The target is an ArnR1-like winged helix-turn-helix domain-containing protein from Nitrososphaeria.

Target sequence, which may be one domain of the protein: MNREPINEDINPIYLNVAITESILLACIKGSSFSEIEFHIPRIIPTSKAVLRKYMHHLINNSFISYNRIRKVYLIEANGWDLLYSIYSQRESLVSDYADLIIKVESNNYDLEYQDKRTGST

Starting nanobody (VHH), numbered sequentially along the chain rather than by an antibody scheme: EVQLLESGGGLVQAGDSLRLSCAASGRTSSIFLMGWFRQAPGKEREFVAAILWQVGETYYADSVKGRFTISRDNAKNTVYLQMNSLKPEDTAIYYCAAATGRGIKDPDLDSSYQYWGQGTQVTVSS

All structures and binding effects here are model predictions, and experiments might show otherwise.

The first variant carries P107L in CDR3 of the binder, where the proline rests against target I28. For P107L, predicted binding to the target is far higher, and the variant becomes the current lead. L107 lies against target W80 instead, and its longer, branched side chain plausibly makes better use of that broad indole surface. The interface also adjusts elsewhere. Binder Q54 leaves target R90 to contact and hydrogen-bond with E91, binder V55 meets target Y87, and the backbone of binder I31 loses its hydrogen bond to Y87. Some of the gain may come from this resettling.

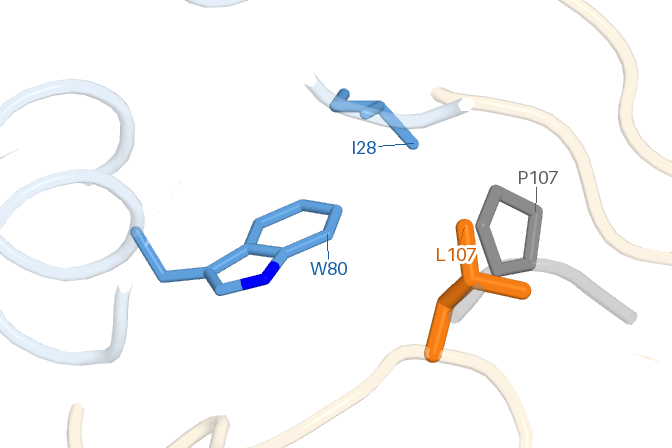
P107L beside target I28 and W80, with the old side chain in gray, the new one in orange and the target's residues in blue. Throughout, dashed lines are the polar contacts of just the one model drawn; the discussion ignores those that don't recur across predictions.

F32S changes a CDR1 phenylalanine that sits among W80, L83, Y84 and Y87, a largely aromatic patch on a target helix. As a result of F32S, predicted affinity decreases sharply. No reliable bound arrangement emerges, so the serine's contacts are unknown. A small polar side chain would presumably leave bare the nonpolar surface that the ring covers.

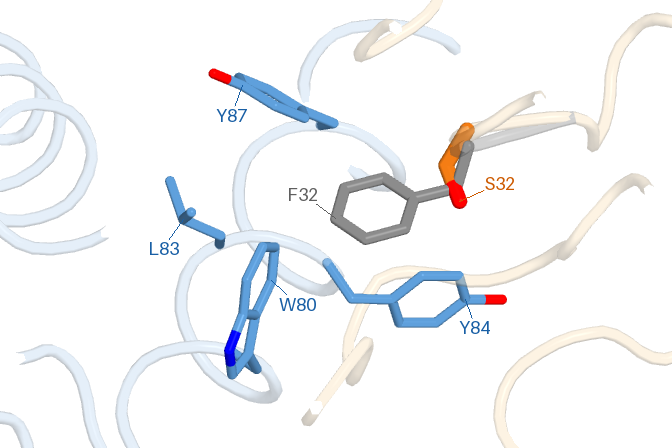
F32S laid onto the earlier design's pose, with target W80, L83, Y84 and Y87.

In CDR2, Y59N replaces a tyrosine that lies across target I28 and the adjacent loop residue K29. Modelled against the target, this variant is a regression from the current lead. N59 keeps the contact with K29 but not with I28, which binder L52 and L107 now meet. The short amide seems a poor replacement for a ring that can span both the isoleucine and the lysine, even with other residues filling in.

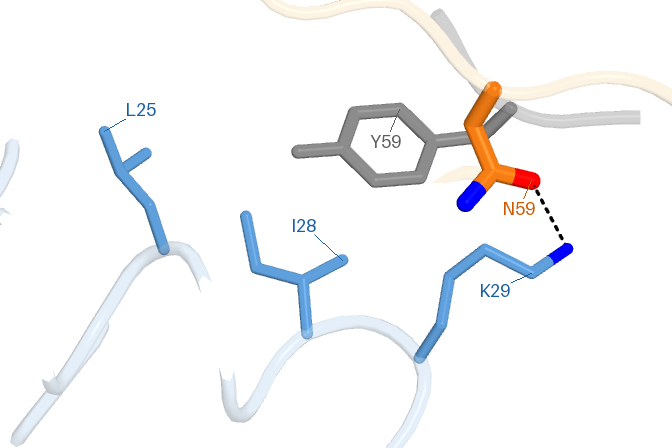
Y59N with target L25, I28 and K29.

F32R puts a long, positively charged side chain in place of the ring that contacts target W80, L83, Y84 and Y87. In the prediction, F32R strongly disfavors complex formation, and the binder has no dependable placement. Arginine can stack on aromatic rings, but here the cost of partly burying its charge probably outweighs any such benefit.

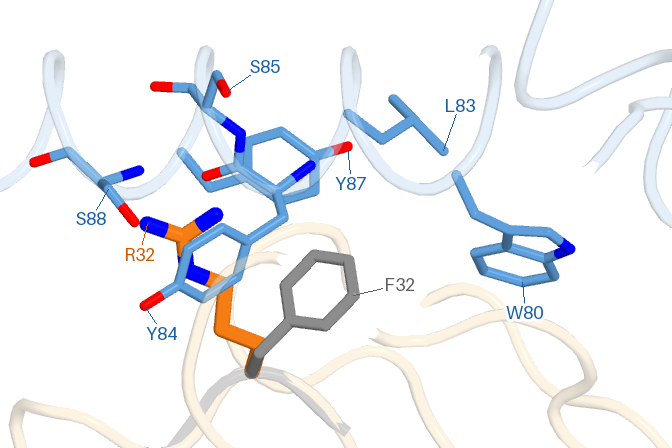
F32R laid onto the earlier design's pose, with target residues including W80, L83, Y84 and Y87.

F32Y adds only a hydroxyl to the same ring in the target's aromatic patch. For F32Y, computed binding to the target is lower. Y32 retains the contacts with W80, L83, Y84 and Y87, and the backbone of binder I31 regains its hydrogen bond to Y87. However, binder Q54 loses its hold on target E91, hydrogen bond included, and binder V55 parts from Y87. Accommodating the hydroxyl may shift the binder enough to loosen CDR2. The ring appears to preserve the docking that serine and arginine lose, with phenylalanine the closer fit.

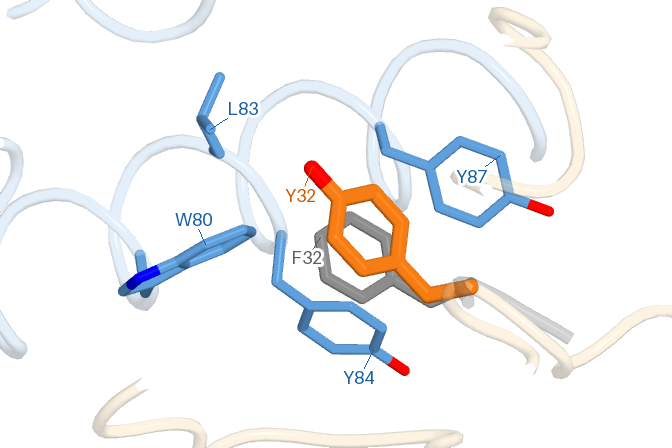
F32Y with target W80, L83, Y84 and Y87.

K105W alters a CDR3 lysine that only grazes target A77 and W80. With this substitution, predicted affinity decreases steeply. W105 does settle against A77, so the contacts do not explain the loss. One possibility is that the bulky indole disturbs the loop that presents binder I104 and L107 to W80.

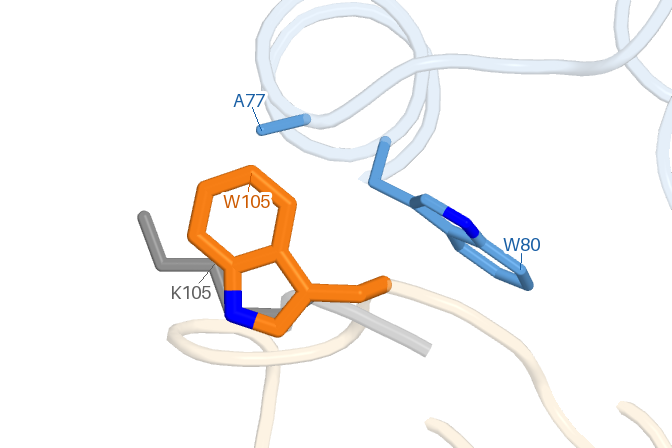
K105W with target A77 and W80.

The next variant combines Q54H/T58A/I104V. In CDR2, Q54 contacts target Y87 and E91 and hydrogen-bonds to the latter, while T58 brushes target K29. In CDR3, I104 leans on target W80. The combination is a predicted improvement on the current lead and takes its place, with all three substitutions carried forward alongside P107L. H54 preserves the glutamine's contacts and hydrogen bond, V104 stays on W80, and A58 has no persistent partner on the target. An imidazole could suit a site between a tyrosine and a glutamate, since it offers both a flat face and a hydrogen-bond donor. The contacts change little, however, and no single substitution can be credited.

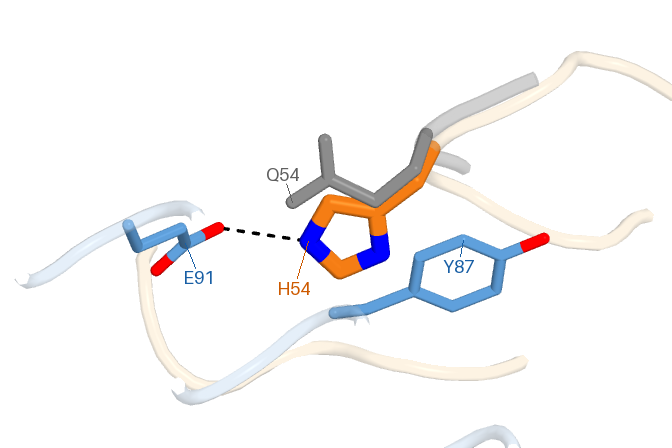
Q54H with target Y87 and E91.

T100R/G101A/L107N changes CDR3 at T100 and G101, both in slight contact with target Y84, and at L107, which lies on target W80. Together these substitutions are predicted to weigh heavily against complex formation, and no credible docking is found. Asparagine gives up the leucine's nonpolar surface, while arginine and alanine add bulk near Y84. Any of these could contribute, and their effects cannot be separated.

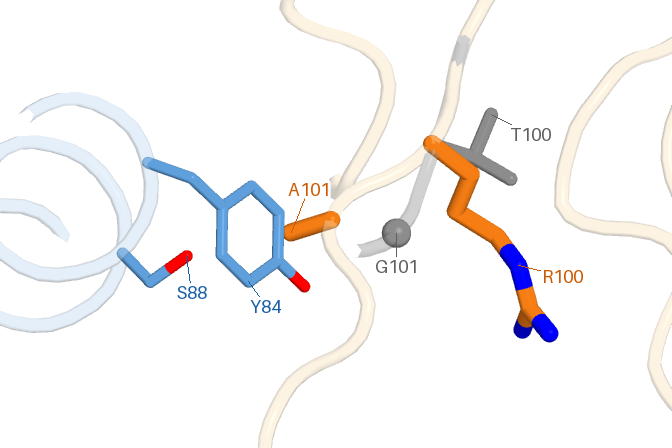
T100R and G101A laid onto the earlier design's pose, with target Y84 and S88.

Y59D places a carboxylate where the binder's tyrosine spans target I28 and K29. For Y59D, modelled binding to the target is lower. D59 touches K29 but loses I28, and the backbone of binder A58 gains a hydrogen bond to K29. Although an acid beside a lysine might seem attractive, no salt bridge appears between them. As with asparagine, the likely cost is the lost cover over I28.

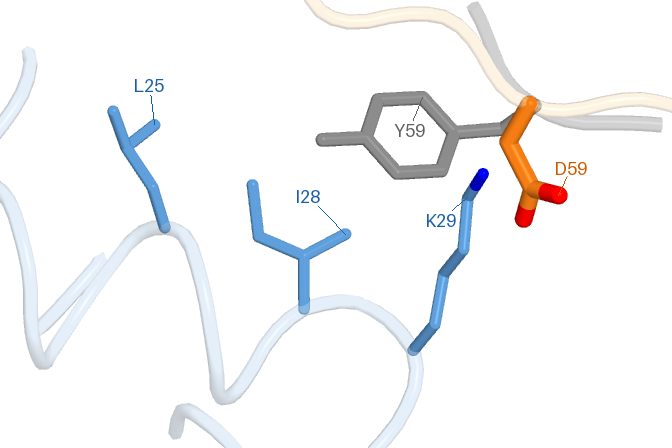
Y59D with target L25, I28 and K29.

Y59F removes just the hydroxyl from that tyrosine over target I28 and K29. After this substitution, predicted affinity holds about level, and the current lead keeps Y59. F59 maintains both contacts, although the salt bridge between binder R102 and target D81 is lost elsewhere. Read with the asparagine and aspartate variants, this suggests that the ring does the work at position 59 and that the hydroxyl is dispensable.

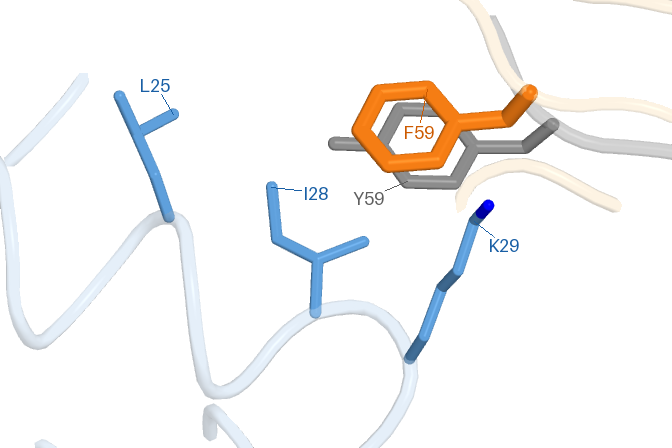
Y59F with target L25, I28 and K29.

A99V enlarges a residue at the start of CDR3 that makes no sustained contact with the target. In the computed comparison, the variant improves on the current lead and replaces it, so V99 is carried forward. The valine also stays clear of the target, but the backbone of binder G103 gains a hydrogen bond to target D81. The benefit is therefore probably indirect: a β-branched side chain may brace the base of the loop and position its backbone against the target helix.

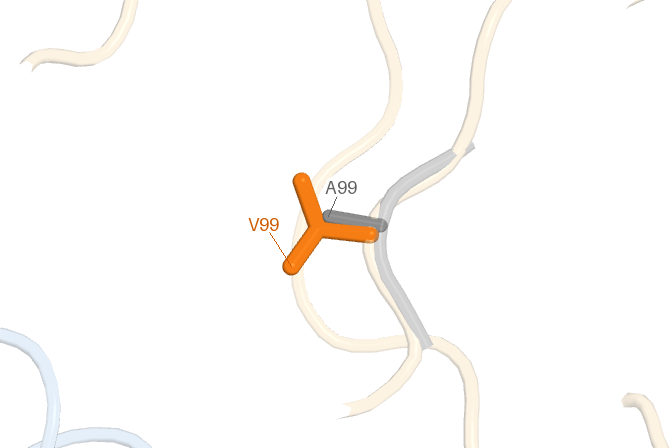
A99V, with no target residue close enough to be drawn.

F32N/L52E/D106E involves all three CDRs. F32 occupies the patch of target W80, L83, Y84 and Y87, L52 lightly touches target L25, I28 and W80, and D106 skims W80. This combination is expected to disfavor complex formation severely, and it yields no trustworthy bound structure. Losing the ring at position 32 could be sufficient, given the serine and arginine results. L52E also brings a charge close to nonpolar surface, but neither it nor the milder D106E is tested alone.

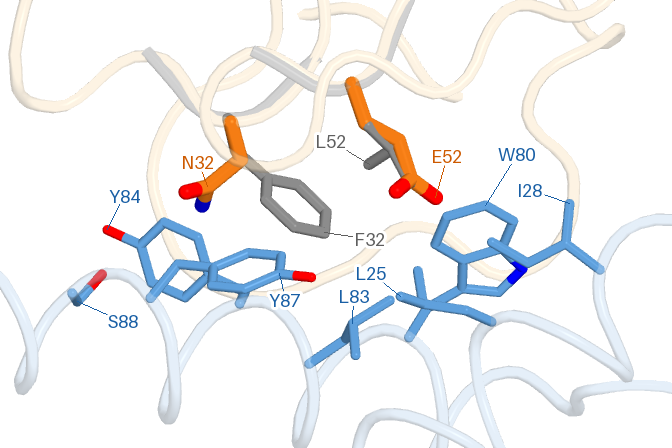
F32N and L52E laid onto the earlier design's pose, with target residues including L25, I28, W80, Y84 and Y87.

F32E, made on its own, exchanges the ring lying on target W80, L83, Y84 and Y87 for an acid. For F32E, predicted binding to the target is far lower, again without a well-defined complex. A carboxylate is costly to remove from water and gains little from aromatic faces. Since small polar, positive and negative side chains all fare badly, the patch appears to need a large nonpolar surface from the binder.

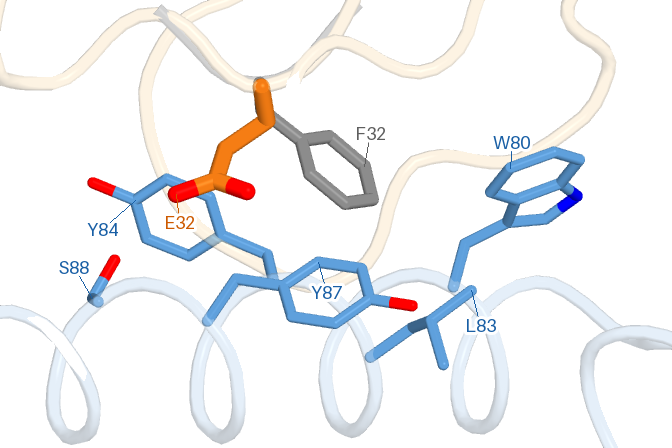
F32E laid onto the earlier design's pose, with target residues including W80, L83, Y84 and Y87.

G103W introduces a large side chain at the CDR3 glycine whose backbone hydrogen-bonds to target D81. As a result of G103W, computed affinity decreases greatly. The hydrogen bond disappears, and W103 finds no lasting contact with the target in return. Glycine may allow a backbone conformation, or a closeness of approach, that tryptophan cannot match.

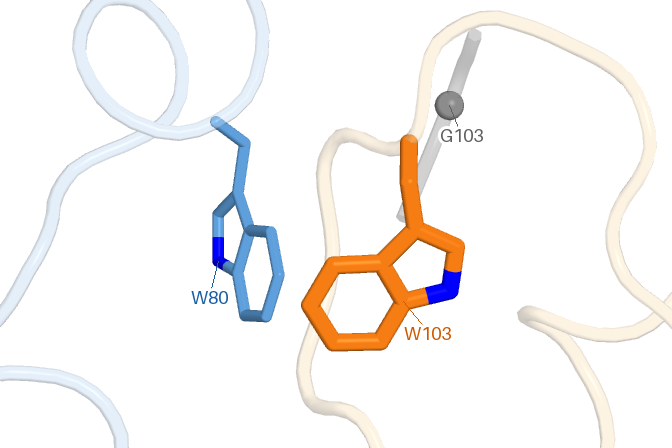
G103W beside target W80, with the old binder laid onto the new pose.

D106W replaces a CDR3 aspartate that has only a glancing contact with target W80. By prediction, this is a large regression from the current lead. The binder cannot be placed with confidence, so no contacts are available to explain the result. The indole may crowd the interface near W80, or the aspartate may be needed to shape the loop.

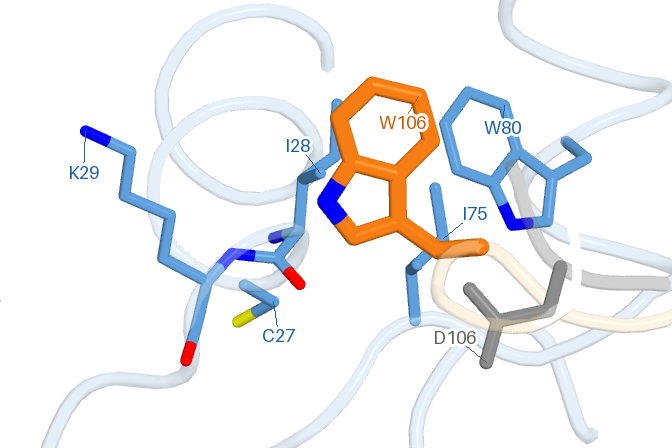
D106W laid onto the earlier design's pose, with target residues including I28, K29, I75 and W80.

The best design overall is thus the lead established by A99V, which carries Q54H/T58A/A99V/I104V/P107L. Its predicted binding is far better than that of the starting nanobody, and its interface is modelled with confidence.

Final sequence: EVQLLESGGGLVQAGDSLRLSCAASGRTSSIFLMGWFRQAPGKEREFVAAILWHVGEAYYADSVKGRFTISRDNAKNTVYLQMNSLKPEDTAIYYCAAVTGRGVKDLDLDSSYQYWGQGTQVTVSS

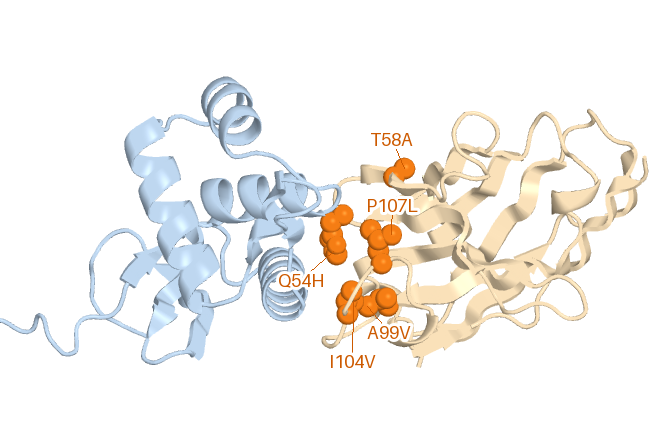
The whole final complex, with the target in pale blue, the binder in pale orange and the side chains that differ from the start as orange spheres.

For this target, the predictions favor a binder that covers the helical surface formed by W80, L83, Y84 and Y87 with nonpolar side chains. Phenylalanine at binder position 32 is central, and aliphatic residues complete the cover, with L107 and V104 on target W80 and V55 on target Y87. Binder position 59 is best served by an aromatic ring, tyrosine or phenylalanine, across target I28 and K29. Polar contacts border this core. Binder H54 lies against target Y87 and hydrogen-bonds to E91, and the backbone of binder T100 hydrogen-bonds to target Y84. Binder R102 rests on target Y84 and D81 and forms a salt bridge with D81, which also bonds to the backbone of binder G103. Valine at binder position 99 appears to support this loop without touching the target.

The predictions argue against polar or charged side chains at binder position 32, where even tyrosine carries a cost, and against short polar or acidic ones at 59. They also disfavor tryptophan at binder positions 103, 105 and 106, where CDR3 seems to need its shape preserved more than it needs added hydrophobic bulk.